# Mutating an antibody Fv against a ribonuclease 3 domain

The target is the DRBM domain of ribonuclease 3 from Bifidobacterium longum.

Target sequence: LDWKTSLTVKAHGLGKEEPVYHMEVSGPEYAQIFTARVSLGENGDIIGIGKGSSKRKAQLAAAEAGWKSLDS

Starting Fv, with heavy (H:) and light (L:) chains each numbered sequentially: VH: QVQLQQPGAELVKPGTSMKLSCKASGYTVAHLKIHWVKQRPGQGLEWIGMIQFLDGFVKYNENFKSKATLTVDKSSSTAYMQFSSLTSEDSAVYYCVRPLQYNRDRDKYNDYWGQGTTLTVSS VL: DIVLTQSPASLAVSLGQRATISCRASESVYSRYYDRLHWYQQKPGQPPKLLIFRGSYLQSGIPVRFSGSGSRTDFTLTINPVEADDVATYYCHQSRNQLFTFGSGTKLEIK

Modelled complex:
């Protein structure tokens, strides 16, 4: 399972809403950096942050961080 | 359960600056998102901005960008709002608020409002 | 930003009658399966208290005489029947896009 699917499964097991990824883009068009912040539900706390060269890479990194933070 | 603790009242003189606190307790604060809301006597609720403990990310209502600065201190589990030069227009109740959190197993929202700090700016 | 327009600004209703409060959003508050519009009650000296979430869902512990309806941009809070304990100011609130905006409020009084 990828980290986005893994986080969704974990959120369901905890009785929480599904993950929502909030995107920011920075940097010049030829070298954009995508930042994803993930919450459980649209208005939930931010449980993970990830960056990457694409939206998907940023979301996978945020999902991994979020998944690991829910263990502690 | 998250509880948000605010001082009950503050009395200050015009032209000074000050910092209002909002201490989170009863929960690990690493993930909290805190909104700040102003309410003048007999008036409605005005959103000031929000801050996230995780990385300090902030969003401001444009009307408050020059008046207020939001910060967090993770080690003390405390969010702060610092005012620039205070005027009588800043006299109000200030709430810190955790946004609505839905719990699917309990089929309810949890929202957590601090009790508010009454700020009086008086010469 | 989404502007919430409440009407009326104040309302006087006889005990036992119906009160209806309107909230209109400048753009849709719908996101991810739900309208992100909520209703709060506030009594003097207290923080606001949640009544209705996601347009029409009754918060636990709130009497069934409170109900919410509407979608997208047009929402209604109904109190039926009005009781003396309902004297308060009512706010709609939207939370789409992580925002925390409020309507201007509606003060309910008993005739």
């Amino acid at each position: 399972l990828d980290w986005k699917t893994s986080l969704t499964v974990k959120a369901h097991g905890l009785g929480k809403e599904e993950p929502v990824y909030h995107m920011e883009v920075s940097g010049p068009e030829y070298a954009q950096i995508f930042t994803a912040r993930v919450s459980l539900g649209e208005n939930g706390d931010i449980i993970g942050i990830g960056k990457g060269s694409s939206k998907r890479k940023a979301q996978l990194a945020a999902a991994e961080a979020g998944w690991k933070s829910l263990d502690s | 359960q998250v509880q948000l603790q605010q001082p009950g009242a503050e009395l200050v003189k015009p032209g000074t600056s000050m910092k209002l606190s909002c201490k989170a307790s009863g929960y690990t604060v690493a993930h909290l998102k805190i909104h700040w809301v102003k309410q003048r006597p007999g008036q409605g609720l005005e959103w000031i901005g929000m801050i996230q403990f995780l990385d300090g990310f902030v969003k401001y209502n444009e009307n408050f960008k020059s008046k207020a600065t939001l910060t967090v201190d993770k080690s003390s589990s405390t969010a702060y709002m610092q005012f620039s030069s205070l005027t009588s227009e800043d006299s109000a109740v200030y709430y810190c608020v955790r946004p609505l959190q839905y719990n699917r197993d309990r089929d309810k929202y949890n929202d957590y409002w601090g009790q508010g700090t009454t700020l009086t700016v008086s010469s | 930003d989404i502007v919430l327009t409440q009407s009326p600004a104040s309302l006087a209703v006889s005990l036992g009658q119906r009160a209806t409060i309107s909230c209109r959003a400048s753009e849709s508050v719908y996101s991810r399966y739900y309208d992100r519009l909520h209703w709060y009650q506030q009594k003097p000296g207290q923080p606001p208290k949640l009544l209705i979430f996601r347009g029409s869902y009754l918060q636990s512990g709130i009497p069934v005489r409170f109900s919410g309806s509407g979608s997208r941009t047009d929402f209604t809070l109904t109190i039926n029947p009005v009781e003396a304990d309902d004297v308060a100011t009512y706010y709609c609130h939207q939370s789409r896009n992580q925002l925390f905006t409020f309507g201007s409020g509606t003060k309910l009084e008993i005739k």

All structures and outcomes here come from computational prediction of the interface, and none is measured.

## The Ile46–Ile49 strand and its neighbours

Trial 1 combines H:L54V and L:S95H. H:Leu54, in CDR-H2, rests on the target's Ile46, Gly48 and Ile49, while L:Ser95, in CDR-L3, hydrogen-bonds to target Asn43. The pair is predicted to bind far worse than the start, and no reliable pose emerges. Valine may be too short for the strand, or histidine too bulky beside Asn43.

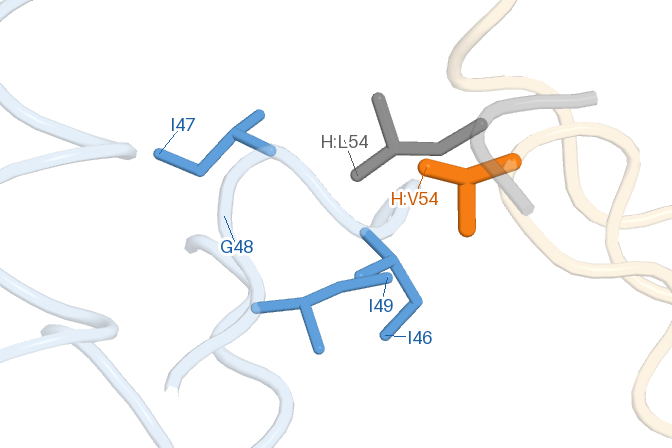
H:L54V beside target Ile46 through Ile49, with the old side chain gray, the new one orange and the target blue. Throughout, dashed lines are the polar contacts of just the one model drawn; only those that persist from model to model count as bonds in the text.

Trial 2 makes H:L32P and H:D55E. H:Leu32 grazes target Asp45, and H:Asp55 forms a salt bridge with target Arg37 while touching Ile49. The predicted effect is strongly deleterious, and the binding mode is uncertain. Proline could distort CDR-H1, and glutamate could carry the charge too far.

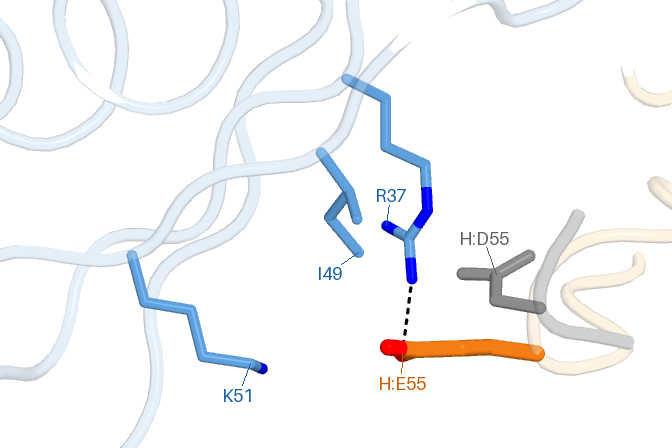
H:D55E with target Arg37, Ile49 and Lys51.

In trial 3, H:L32V and L:R96D replace residues that only brush target Asp45 and Glu42, respectively. Together they are predicted to be neutral and are not kept. H:Val32 still grazes Asp45, while L:Asp96 makes no lasting contact. H:His31 gains contacts with Asp45 and Ile46, and H:Lys33 loses its backbone bond to Asp45, perhaps an even trade.

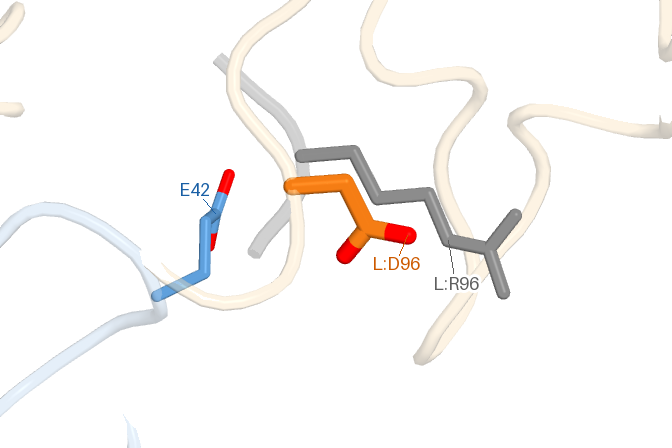
L:R96D near target Glu42.

Trial 4 pairs H:L54V, at the contact with target Ile46, Gly48 and Ile49, with L:R96H, at the edge of Glu42. This design is predicted to bind worse and cannot be placed with confidence. Since L:Arg96 was replaceable in trial 3, suspicion falls on the shorter valine, though it is not tested alone.

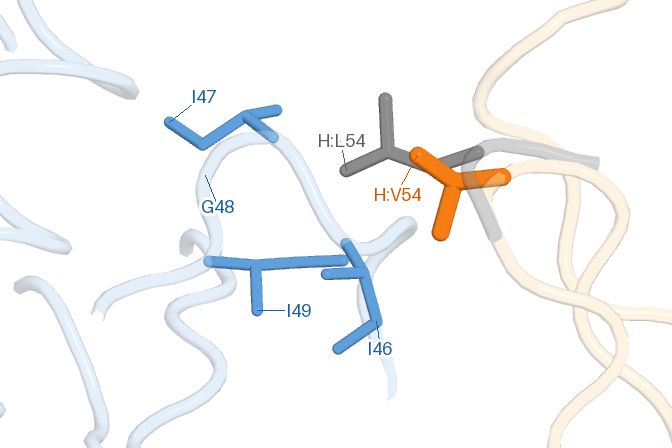
H:L54V against target Ile46 through Ile49.

## Around the Glu42–Asp45 loop

Trial 5 introduces H:L100F and L:R32V. H:Leu100, in CDR-H3, skims target Asn43, and L:Arg32, in CDR-L1, leans on target Val20. Predicted binding is essentially unchanged, so the start remains the running best. H:Phe100 finds no stable partner, L:Val32 still meets Val20, and H:Gln101 gains a hydrogen bond to target Asp45. The Val20 contact seems not to need a charge.

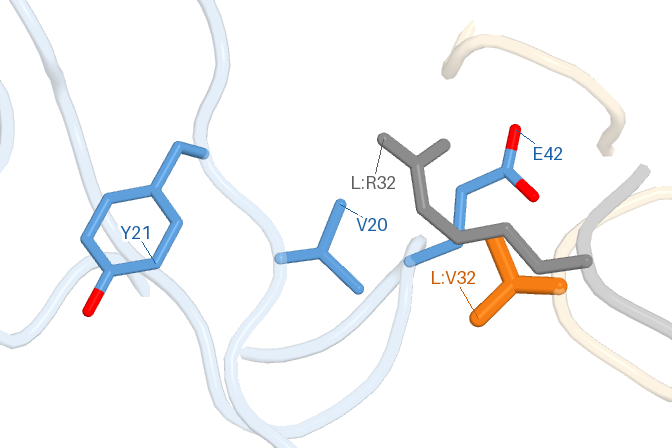
L:R32V with target Val20, Tyr21 and Glu42.

Trial 6 brings together H:D55T, at the salt bridge to target Arg37, and L:S31G, at a hydrogen bond to target Glu42. The variant is predicted to bind much worse, with no dependable pose. Threonine lacks the charge and glycine the hydroxyl, so either loss could matter.

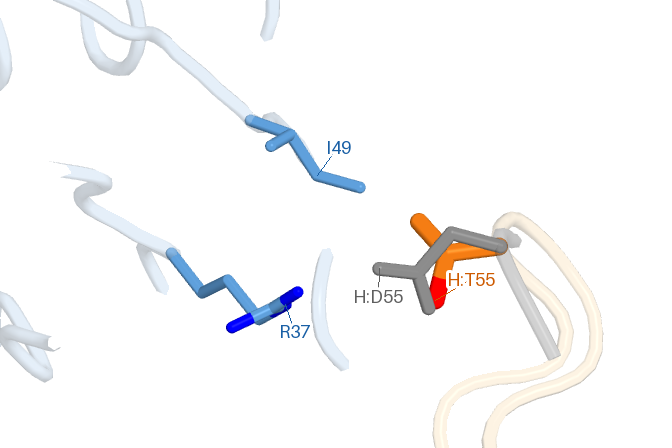
H:D55T overlaid on the earlier design's pose, with target Arg37 and Ile49.

Trial 7 tests L:S95N alone, where serine bonds to target Asn43 through both backbone and side chain. The mutation is predicted to be beneficial and becomes the running best. L:Asn95 keeps the backbone bond and now lies against Asn43. A fuller polar fit may outweigh the loss of contacts from H:Lys33 to Asp45 and H:Arg104 to Gly15.

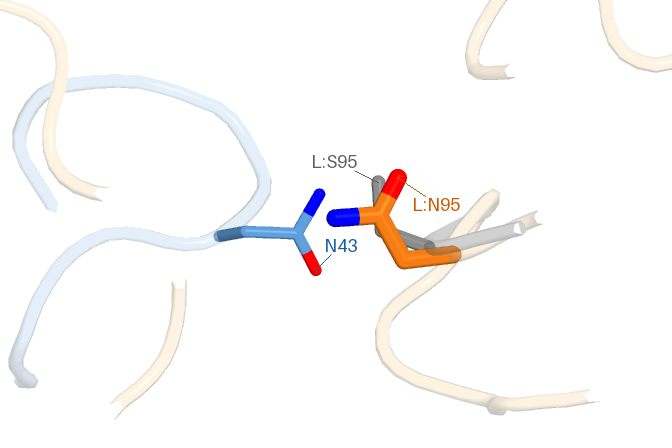
L:S95N beside target Asn43.

Trial 8 makes L:Y57N in CDR-L2, where the tyrosine has no consistent target contact. The prediction is neutral, and tyrosine stays. Asparagine does not reach the target either. The contacts lost in trial 7 return and H:Arg104 bonds to the backbone of target Lys16, without evident benefit.

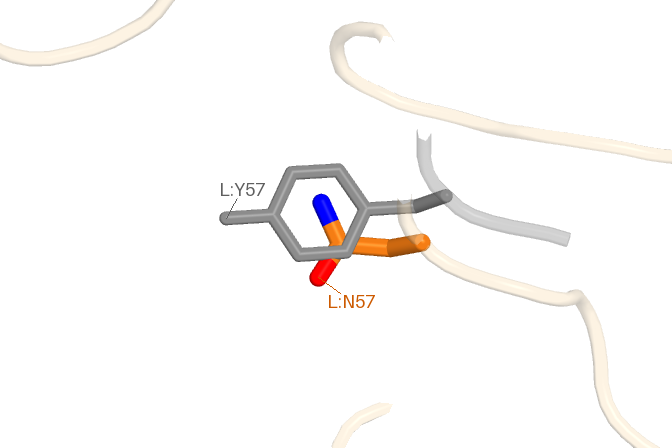
L:Y57N, with no target residue close enough to draw.

Trial 9 combines H:D105N and L:R36Q. H:Asp105 stands clear of the target, whereas L:Arg36 lies against target Glu42 in a salt bridge. The design is predicted to bind better, and both mutations carry forward. H:Asn105 remains out of contact, and L:Gln36 just brushes Glu42 and Asn43. H:Lys33 regains its backbone bond to Asp45, and H:Arg104 returns to Gly15. Those contacts also returned in trial 8, so they hardly explain the gain, but the salt bridge appears dispensable.

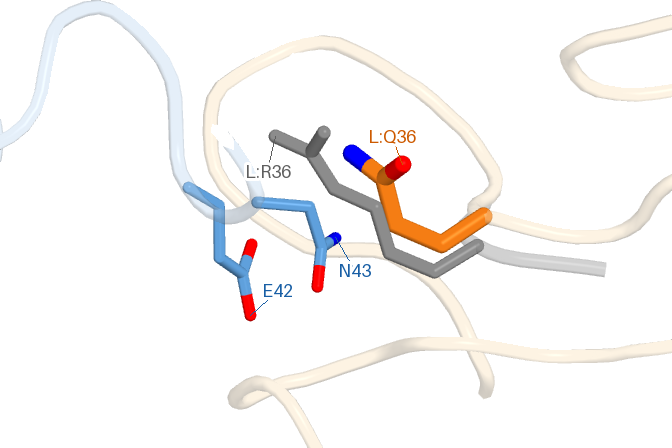
L:R36Q with target Glu42 and Asn43.

## The Leu14–Glu18 stretch and the central contacts

Trial 10 makes H:Q52A and H:N103D. H:Gln52 sits against target Ile46, and H:Asn103 has no regular partner. Predicted to be beneficial, the pair joins the running best. H:Ala52 still meets Ile46, and H:Asp103 grazes target Gly15. H:His31 adds a backbone-to-backbone bond with Ile46, while H:Lys33 settles against Asn43 and bonds to its backbone. The small, nonpolar alanine may let the heavy chain sit closer, though the two mutations cannot be separated.

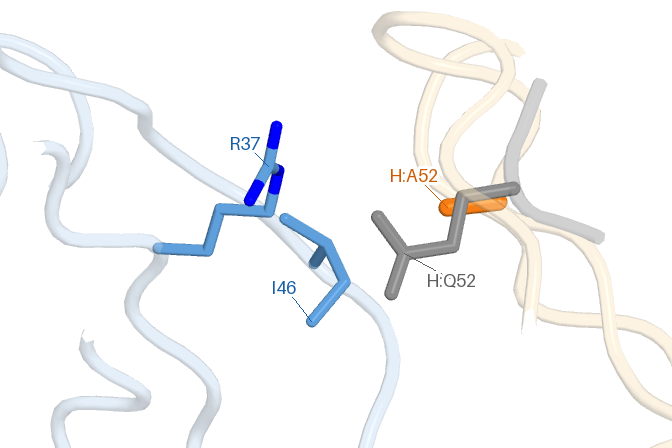
H:Q52A near target Arg37 and Ile46.

Trial 11 tries H:R104H with L:S31L. H:Arg104 rests on target Gly15, backbone bonded to backbone, and L:Ser31 hydrogen-bonds to target Glu42. The combination is predicted to bind worse. H:His104 instead bonds to the backbone of Leu14 and touches Lys16. L:Leu31 meets Glu42 but cannot bond to it through its side chain. L:Phe100 reaches Asn43, yet H:Lys33 loses its hold there and L:Asn97 its bond to Glu42. A looser grip on this polar loop is a plausible cause.

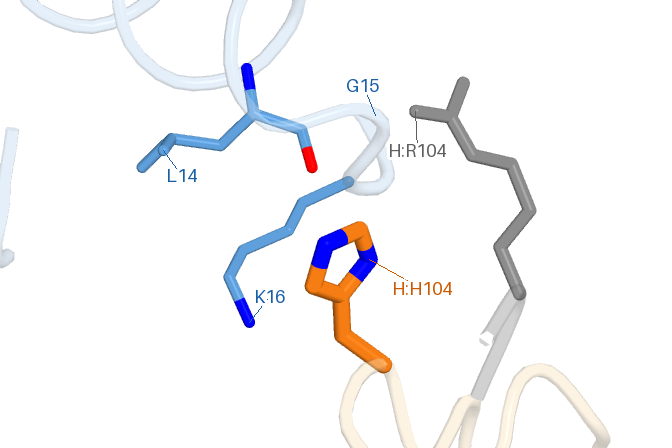
H:R104H with target Leu14, Gly15 and Lys16, the old binder overlaid on the new pose.

Trial 12 makes only L:S31A, removing the hydroxyl that bonds to target Glu42. It is predicted to be deleterious. Alanine has no lasting target contact, and H:Lys33 no longer lies against Asn43. This points to the hydroxyl itself, consistent with the glycine and leucine variants.

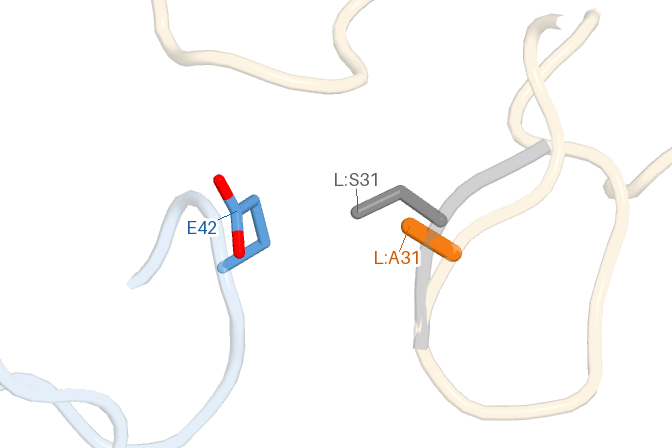
L:S31A near target Glu42.

Trial 13 couples H:D55S, at the salt bridge to target Arg37, with L:Y33F, where tyrosine lightly touches target Glu18. Binding is predicted to be far worse, and the pose is unresolved. Glutamate, threonine and serine at H:55 have each accompanied a large predicted loss. Aspartate's charge and length probably both matter, although each variant carries another mutation.

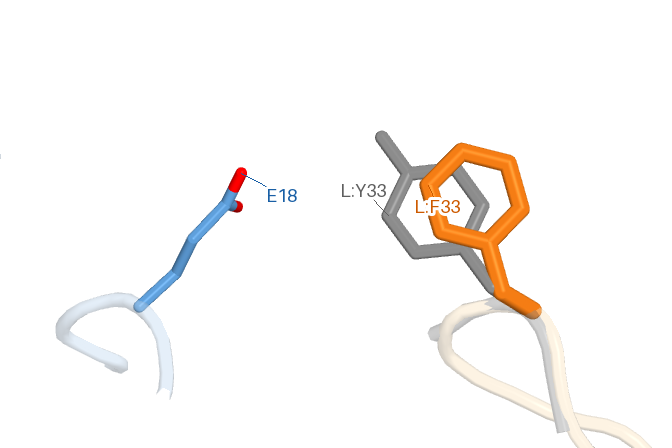
L:Y33F overlaid on the earlier design's pose, with target Glu18.

Trial 14 enlarges two residues through H:L54F and L:N95Q. H:Leu54 covers target Ile46, Gly48 and Ile49, and L:Asn95 lies against Asn43 with a backbone bond. The pair is predicted to be strongly deleterious. Yet H:Phe54 keeps leucine's contacts and adds Ile47, L:Gln95 retains its hold on Asn43, and L:Arg32 gains a salt bridge to Glu18. The contacts do not explain the loss, though either larger side chain might strain the fit.

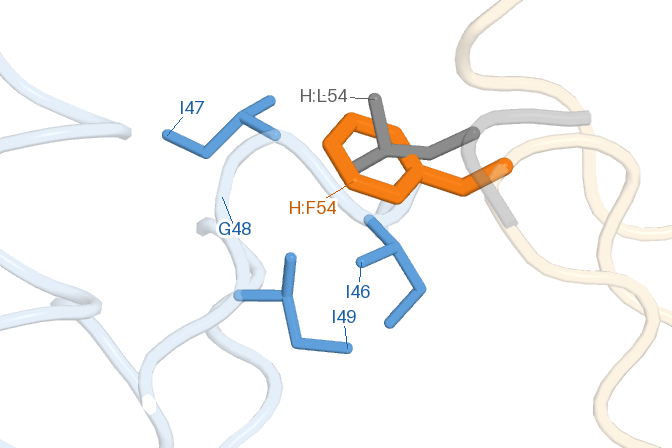
H:L54F against target Ile46 through Ile49.

## The rim of the interface

Trial 15 makes H:A30K and H:L100G. H:Ala30, in CDR-H1, does not engage the target, and H:Leu100 skims target Asn43. This design is predicted to bind better and becomes the running best. H:Lys30 stays out of contact, and H:Gly100 still grazes Asn43. Further along CDR-H3, H:Tyr102 gains a backbone bond to target Glu17, and H:Asn105 bonds to the backbone of Leu14. Glycine may free the loop to settle there, though the lysine could also contribute.

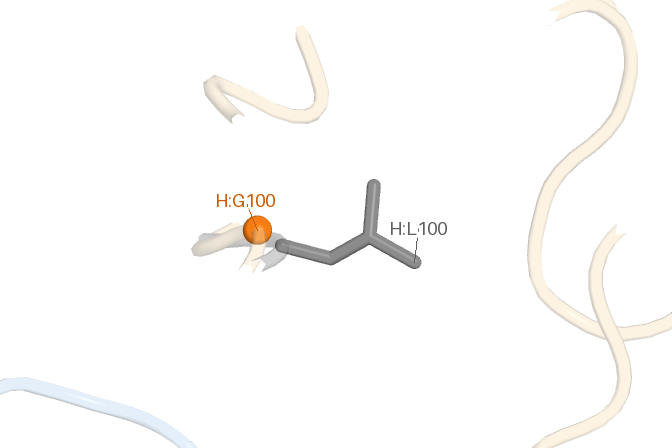
H:L100G, with no target residue close enough to draw.

Trial 16 introduces L:Y34K in CDR-L1 and L:L99P in CDR-L3, where neither original residue holds a target contact. The result is predicted to be deleterious. The replacements make no steady contact either. H:Lys33 gains a backbone bond to target Asp45 but lifts off Asn43 and Ile46, and H:Leu54 leaves Ile49. Altered light-chain loops may shift how the whole Fv sits.

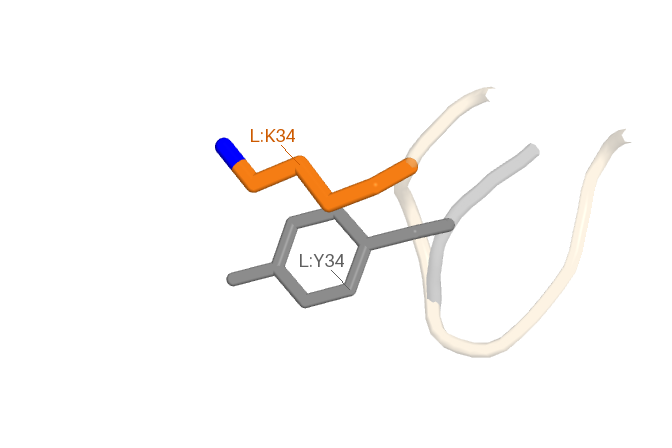
L:Y34K, with no target residue close enough to draw.

## What the predictions favor

The best design overall comes from trial 15 and carries H:A30K, H:Q52A, H:L100G, H:N103D, H:D105N, L:R36Q and L:S95N. It is predicted to bind far better than the start, with a confidently modelled interface.

Final sequence: VH: QVQLQQPGAELVKPGTSMKLSCKASGYTVKHLKIHWVKQRPGQGLEWIGMIAFLDGFVKYNENFKSKATLTVDKSSSTAYMQFSSLTSEDSAVYYCVRPGQYDRNRDKYNDYWGQGTTLTVSS VL: DIVLTQSPASLAVSLGQRATISCRASESVYSRYYDQLHWYQQKPGQPPKLLIFRGSYLQSGIPVRFSGSGSRTDFTLTINPVEADDVATYYCHQNRNQLFTFGSGTKLEIK

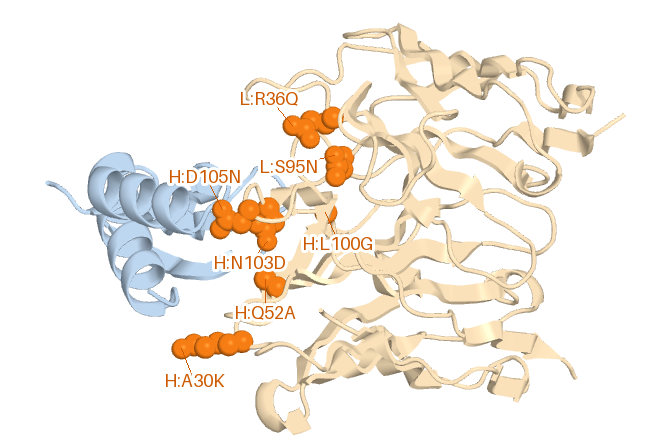
The final complex, with the target pale blue, the binder pale orange and side chains that differ from the start as orange spheres.

On the target's Ile46–Ile49 strand, the predictions favor a medium-sized hydrophobic side chain, H:Leu54, with small H:Ala52 alongside and a backbone bond from H:His31. Neighbouring Arg37 is best met by the short acid H:Asp55.

The target's Glu42–Asp45 loop suits polar partners: the L:Ser31 hydroxyl for Glu42, L:Asn95 and H:Lys33 for Asn43, and H:Arg98, H:Tyr27 and H:Gln101 for Asp45. Toward the edge, H:Tyr102, H:Arg104 and H:Asn105 hydrogen-bond along the stretch from His12 to Glu17, and L:Arg54 pairs with Glu17. Many of these residues go unmutated, so their roles rest on the modelled structure alone.

The clearest thing to avoid is losing the hydroxyl at L:31. Paired mutations also argue against resizing H:Leu54, replacing H:Asp55, going larger than asparagine at L:95, or putting proline at H:32 or L:99. Added contacts alone do not guarantee better predicted binding, and residues that hardly meet the target can still influence it.